Scientist: The target is a response regulatory domain-containing protein from Methylobacteriaceae: MTDAPNAKTALVVEDEMLFRLEVRDLLEAEGYAVVEAGNAAQALERLDEGVVLVVTDVRMPGSMDGLALAREVTRRRTDVAVVVVSAQMTPRPGDLPEHVPFVERPFLEKGFHAALDRAEAARTTRR

The starting design is a 79-residue minibinder: SSEDEEKIRRLKKLFREFIAQLESIYRYAGRFTPEEIKELLKRIIRRFIRAIIEILGGDDGDDEELLEFLYEALDELLD

Backbone model:
């Protein structure tokens, strides 16, 4: 584990390789070190203290989906920004924690960056 | 060999993912301008190329030089 000053780690939770690489590349361009997980259980195992951002797809294999993962991360860690990405559904009111942004696929880089900004703003106002 | 069989299996899955993502772009194309469609296509094709190289060749530094070359060619083709 590298503990460099000002390092920021993002956890990308996605089981499909092309979607995962897309998000990884976008986050690396923003200066994040990226850790990957293929399902929610693996994501929770890899949610260490260095992680400051979680980007999760809604649908993935396993007993917990990305909506449930977003709720669990938000509950456990007020210091972690969360963004949810989905291809085929819009979350209903209450499906996501208040102020967790949702991004629909396909998305433009500017739409993804706007979601990152909203997630970061929400993180700093949760107290 | 079993390594080759695994690589073929991963490539087949990758191609199915790629086609599905192209179909998604087509399905939602009405939400985007032509220039935005180009952005979406460039991003998915770049990731597809990288994924193929990772499945076949691993992660050494020569792969990064190849990726940069292919990315430049892709940019020229889609302009």
């Amino acid at each position: 584990m590298t503990d460099a000053p000002n390092a920021k780690t993002a956890l990308v939770v996605e089981d499909e390789m092309l979607f995962r690489l897309e998000v990884r590349d976008l986050l690396e361009a923003e200066g994040y070190a990226v850790v990957e997980a293929g399902n929610a259980a693996q994501a929770l195992e890899r949610l260490d203290e260095g992680v400051v951002l979680v980007v999760t797809d809604v649908r993935m294999p396993g007993s917990m989906d990305g909506l449930a993962l977003a709720r669990e991360v938000t509950r456990r860690r007020t210091d972690v920004a969360v963004v949810v990405v989905s291809a085929q559904m819009t979350p209903r009111p209450g499906d996501l924690p208040e102020h967790v942004p949702f991004v629909e696929r396909p998305f433009l880089e500017k739409g993804f960056h706007a979601a990152l900004d909203r997630a970061e703003a929400a993180r700093t106002t949760r107290r | 060999s079993s390594e080759d069989e695994e690589k073929i299996r991963r490539l087949k899955k990758l191609f199915r993912e790629f086609i599905a993502q192209l179909e998604s772009i087509y399905r939602y194309a009405g939400r985007f301008t032509p220039e935005e469609i180009k952005e979406l296509l460039k991003r998915i094709i770049r990731r597809f190329i990288r994924a193929i190289i990772e499945i076949l060749g691993g992660d050494d530094g020569d792969d990064e030089e190849l990726l940069e070359f292919l990315y430049e060619a892709l940019d020229e083709l889609l302009d």

Where do they meet?

Colleague: The binder's first two helices cover a hydrophobic patch formed by target M17, L18, F19 and L21, bordered by acidic E16, E22 and D25. They and their connecting loop also meet the target loop carrying P106, F107 and L108. All structures and effects on binding here are computed, not measured, and reflect how a prediction rates the interface.

Scientist: What does E39N do in the binder's second helix?

Colleague: It is predicted to be harmless. E39 touches target L108 and hydrogen-bonds to the backbone of target E109, close to that residue's negative charge. Asparagine gives up both the contacts and the repulsion, which may cancel out. The starting design stays.

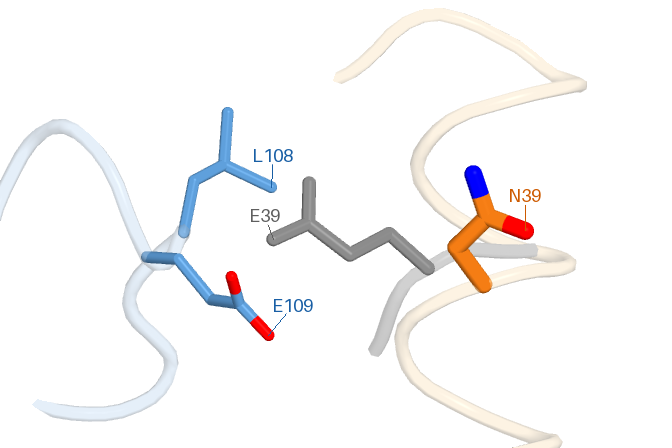
E39N near target L108 and E109, with the old side chain gray, the new one orange and target residues blue. Dashes in these pictures mark polar contacts in a single prediction; the text counts only contacts that most of the models share.

Scientist: And Y28R, in the first helix?

Colleague: Predicted binding hardly changes. Arginine keeps the tyrosine's contact with target P106, adding a salt bridge to target E104 and a hydrogen bond to the backbone of target A87. The cost of taking these groups out of water may offset the gain.

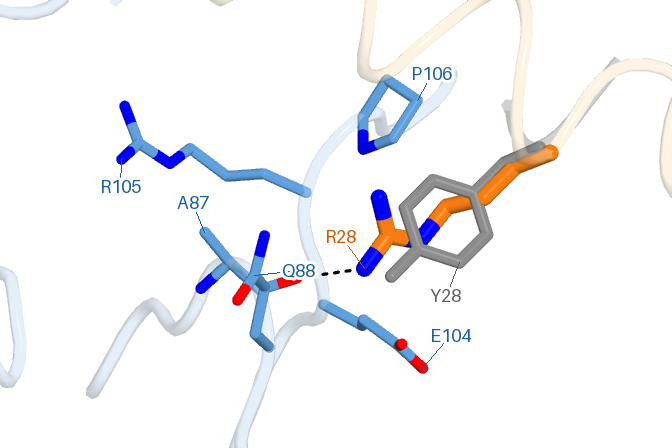
Y28R beside target A87, E104 and P106.

Scientist: What about Y28F?

Colleague: This is also predicted to be neutral. Either ring rests against target P106, suggesting the hydroxyl matters little. Y28 stays.

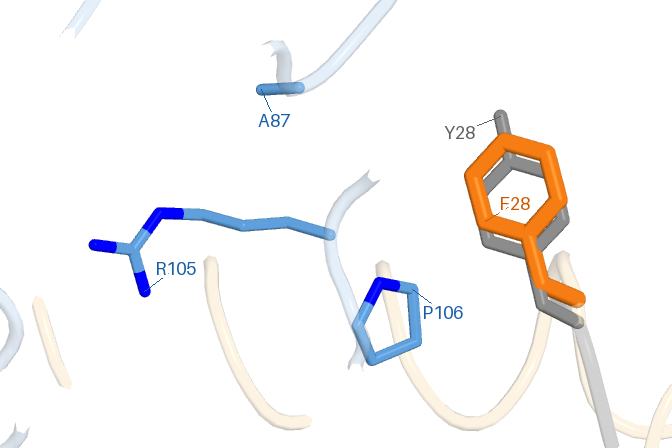
Y28F with target A87, R105 and P106.

Scientist: How does E17F fare, earlier in that helix?

Colleague: It makes no real difference to predicted binding and is not kept. E17 touches target E16 and L18 and hydrogen-bonds to the target backbone at M17 and L18, but puts like charges together. Phenylalanine trades the repulsion and hydrogen bonds for contact with target E16, L18 and F19.

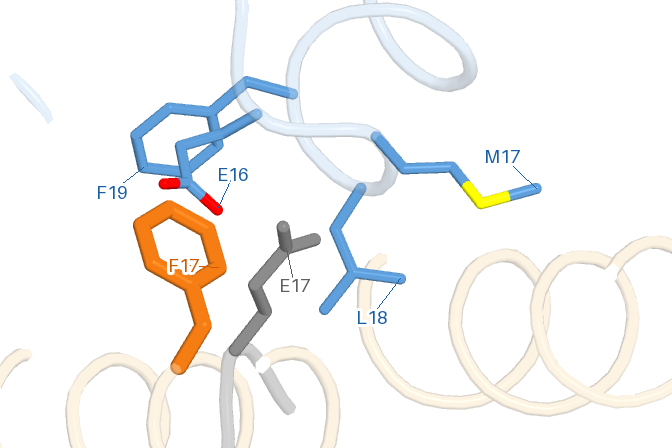
E17F among target E16, M17, L18 and F19.

Scientist: And E17T?

Colleague: This mutant is a better predicted binder and becomes the best design so far. Threonine hydrogen-bonds to target E16 while touching target L18 and F19, and binder K13 gains a salt bridge to the same glutamate. Phenylalanine also removes the charge, so the benefit probably involves giving target E16 a small polar partner.

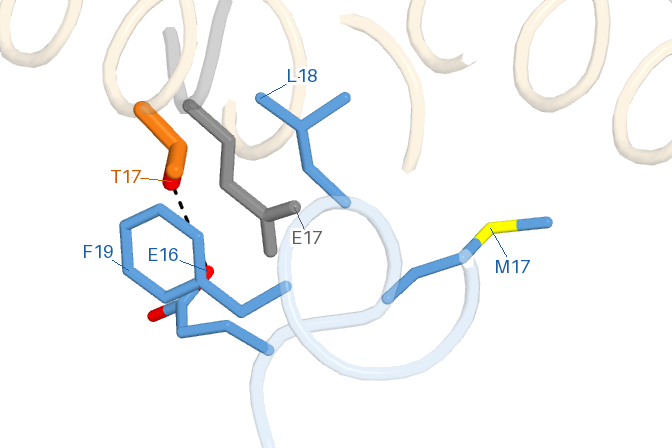
E17T among target E16, M17, L18 and F19.

Scientist: With T17 in place, what does A51W do in the second helix?

Colleague: It is predicted to be harmful. Alanine touches target M17, and tryptophan reaches target L21 too. However, binder F18 leaves target L18, and binder K13 and E36 lose their salt bridges to target E16 and K110. The large ring seems to disturb the wider fit.

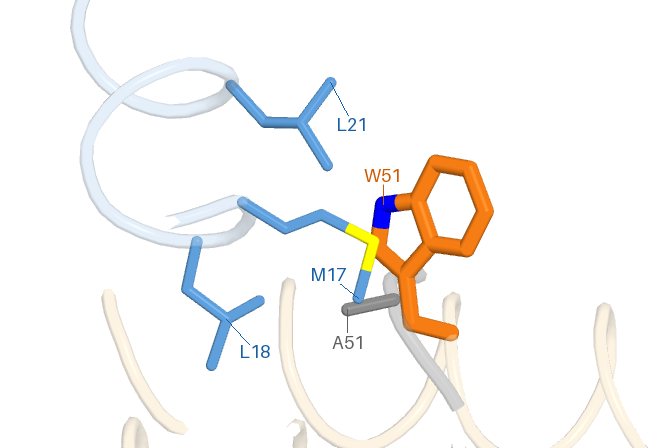
A51W facing target M17, L18 and L21.

Scientist: What about A51K?

Colleague: That gives a poorer predicted binder too. Lysine still meets target M17, but while some contacts form elsewhere, binder T17, F18 and L40 lose theirs with target F19, L18 and F107, respectively. There may be too little room for a long side chain, and A51 stays.

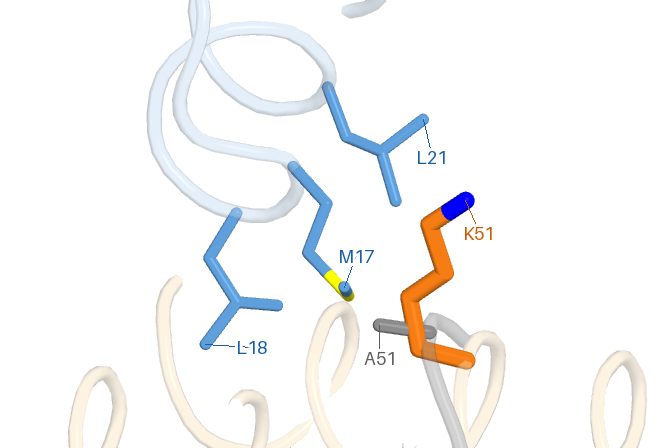
A51K facing target M17, L18 and L21.

Scientist: What happens with F32S, in the loop between those helices?

Colleague: The mutant is a far poorer predicted binder. F32 lies against target P106 and L108, nonpolar surfaces that a small polar serine would cover badly. That loss is a plausible cause, but the mutant cannot be placed reliably on the target, so its contacts are unknown.

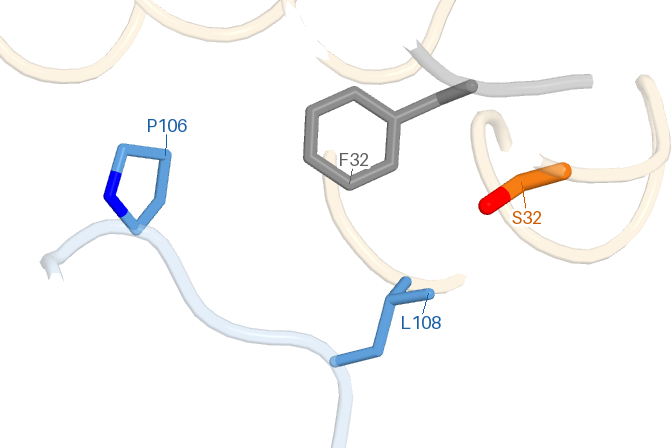
F32S with target P106 and L108.

Scientist: And E54M, late in the second helix?

Colleague: The prediction is essentially unchanged. Methionine keeps the glutamate's contact with target M17 and adds target L21, but extra hydrophobic contact here apparently earns little. E54 remains.

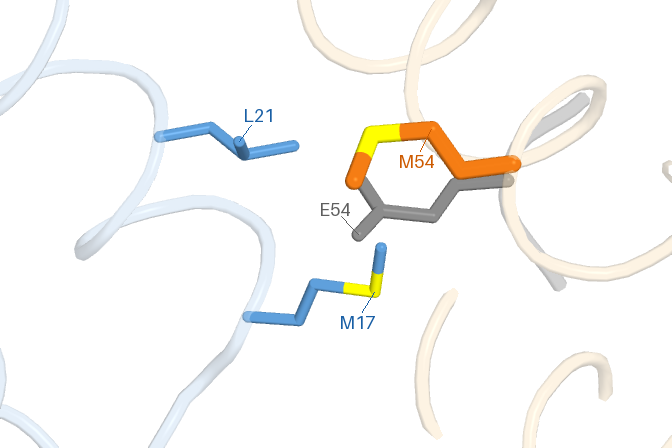
E54M beside target M17 and L21.

Scientist: How about K13Y, in the first helix?

Colleague: The substitution is predicted to be harmful and is dropped. Tyrosine leans against target E16 but cannot replace the lysine's salt bridge. Binder T17 also loses target F19, and binder E54 loses target M17, so both charge and fit may contribute.

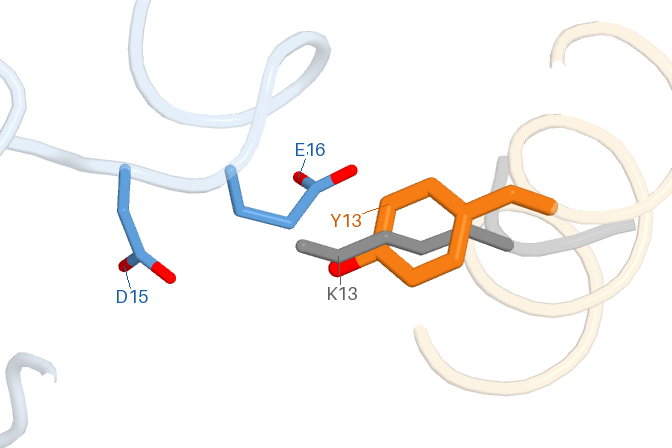
K13Y near target D15 and E16.

Scientist: What does R47S do, midway along the second helix?

Colleague: It is predicted to be very helpful, and joins E17T in the best design so far. Arginine lies across target L21, E22 and D25, forming a salt bridge with the aspartate. Serine instead hydrogen-bonds to the target backbone at L18 and E22. Binder R43, I44 and F48 gain contacts with target L26, F19 and L18, respectively, suggesting that a short side chain lets the helix settle closer. Binder K13 loses its bridge to target E16.

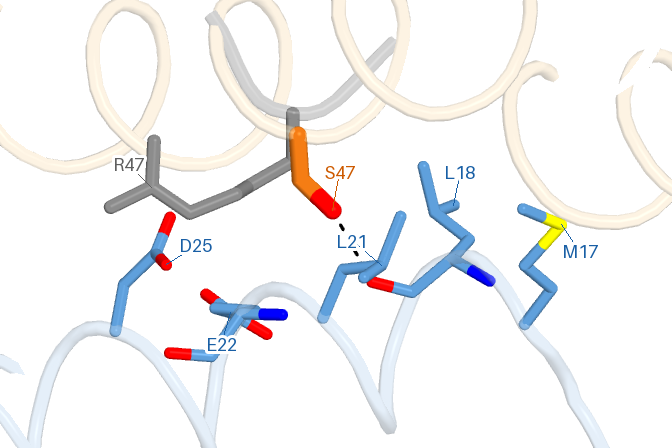
R47S opposite target L18, L21, E22 and D25.

Scientist: On that design, what about R50K, a turn further along?

Colleague: Predicted binding holds level, so R50 stays. Both side chains touch target L21 and pair with target D25. Lysine avoids the nearby positive charge of target R24, while binder E54 loses contact with target L21.

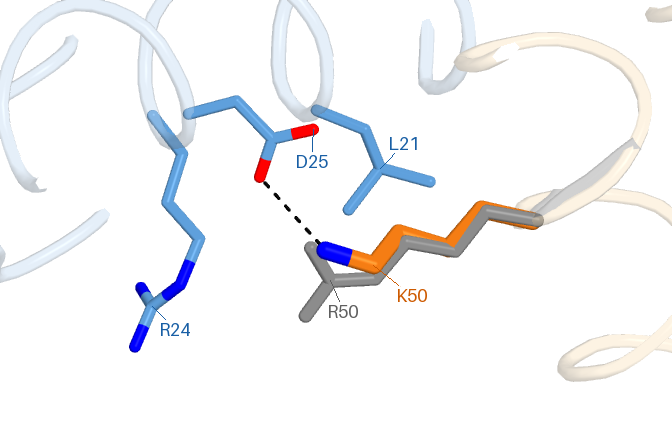
R50K near target L21, R24 and D25.

Scientist: And A51M, next door?

Colleague: This one is predicted to be very harmful. Methionine extends the alanine's contact from target M17 to L18 and L21, but binder S47 loses its backbone hydrogen bonds and its contact with target E22. As with tryptophan and lysine, added bulk probably prevents a close fit.

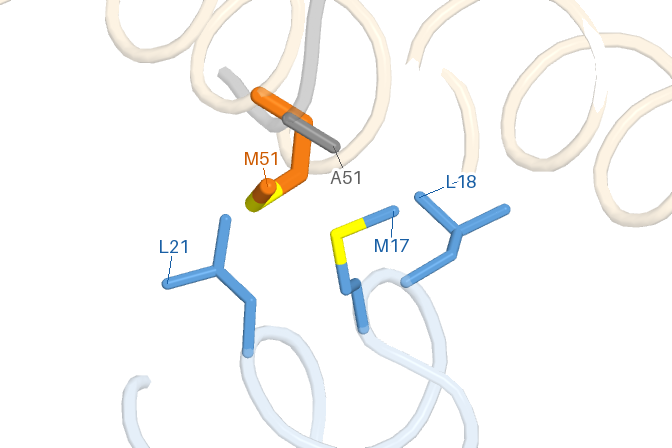
A51M facing target M17, L18 and L21.

Scientist: What about L78I, in the third helix?

Colleague: It is predicted to be harmless, and is not carried forward. Neither side chain makes lasting contact with the target.

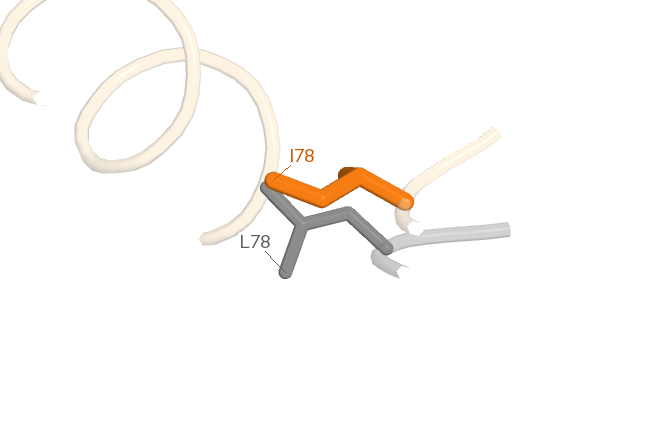
L78I, with no target residue close enough to be drawn.

Scientist: And R10K, in the first helix?

Colleague: Predicted binding is about the same. Arginine only grazes target M17 and lysine has no stable contact, so little seems to be at stake. R10 remains.

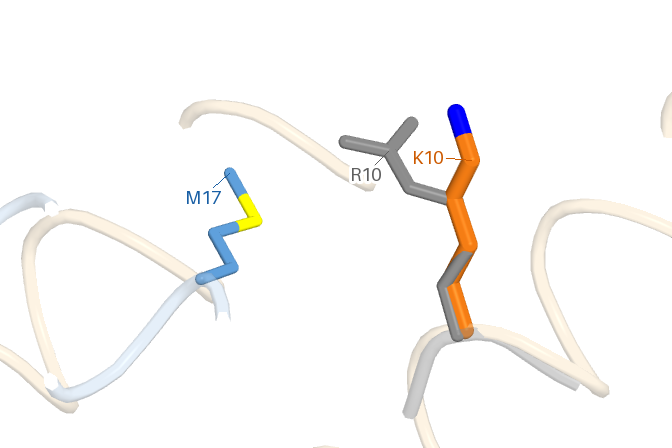
R10K with target M17.

Scientist: How does Q21E fare in the same helix?

Colleague: It is neither a better nor a poorer predicted binder, and Q21 stays. Glutamate preserves the contact with target F19 and adds a salt bridge to target R105, perhaps only repaying the cost of partly burying a charge.

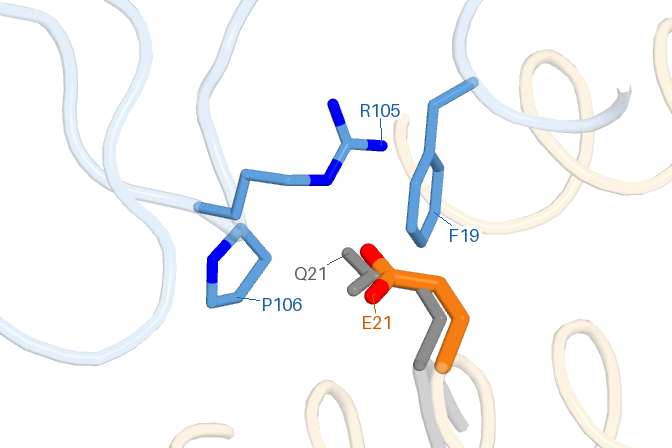
Q21E beside target F19, R105 and P106.

Scientist: Back in the second helix, what does S47A do?

Colleague: It is predicted to be harmless, though serine is retained. Alanine touches target L21 and E22 without the serine's hydrogen bonds, and binder R50 gains a salt bridge to target E28. This suggests that the benefit of R47S comes mainly from smaller size.

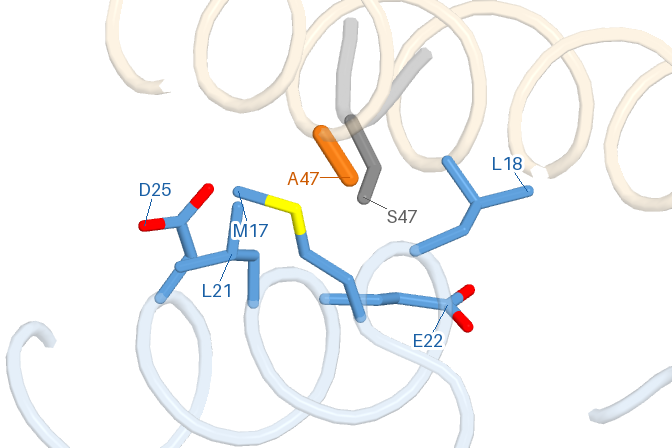
S47A opposite target L18, L21, E22 and D25.

Scientist: And E54V?

Colleague: It leaves predicted binding much as it is and is not kept. Glutamate now touches target M17 and L21, whereas valine only brushes the methionine. Together with E54M, this points to a tolerant position.

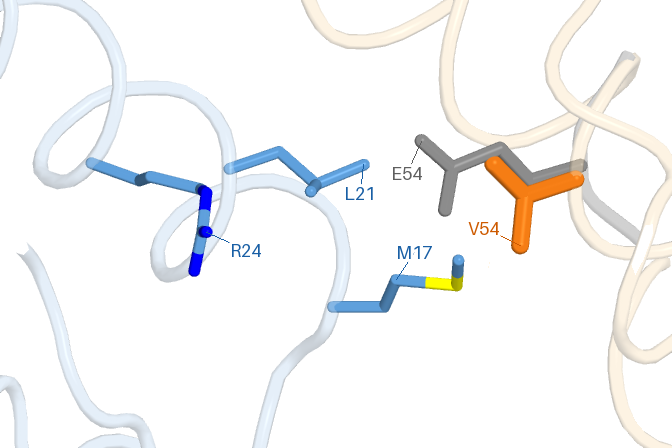
E54V near target M17, L21 and R24.

Scientist: Which design comes out best overall?

Colleague: E17T+R47S, a far better predicted binder than the start, with a confidently modelled interface: SSEDEEKIRRLKKLFRTFIAQLESIYRYAGRFTPEEIKELLKRIIRSFIRAIIEILGGDDGDDEELLEFLYEALDELLD

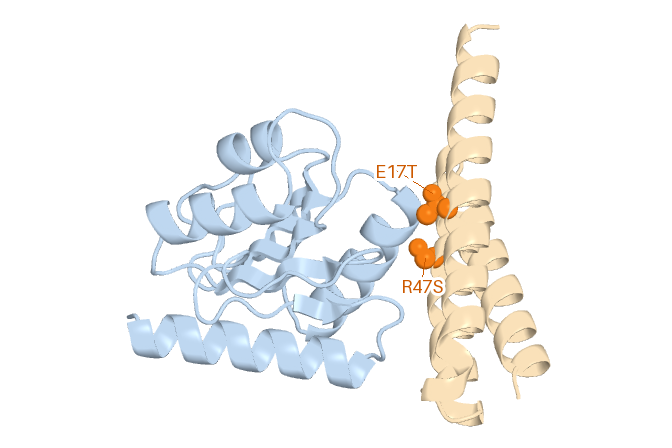
The whole final complex, with the target pale blue, the binder pale orange and the E17T+R47S side chains as orange spheres.

Scientist: So what does this target want from a binder?

Colleague: The predictions favor a close fit over the target's M17, L18 and F19. That means small binder residues, serine or alanine at 47 and alanine at 51, amid the hydrophobic contacts of binder L14, F18, I44, F48 and I55. Facing acidic target D15 and E16, they favor a small hydrogen-bond donor at binder position 17, such as threonine, and lysine over tyrosine at 13.

On the target's P106 to L108 loop, they favor keeping hydrophobic binder F32, with binder Y28 and L40 alongside. Binder R43 and R50 supply positive partners for target E22 and D25, though the roles of unvaried residues such as binder R43 rest on modelled contacts alone.

The predictions argue against arginine at binder position 47, bulk at 51 and serine at 32. Extra salt bridges from positions 21 or 28 bring no clear predicted gain, and a side chain that adds contacts can be harmful when its neighbors lose theirs.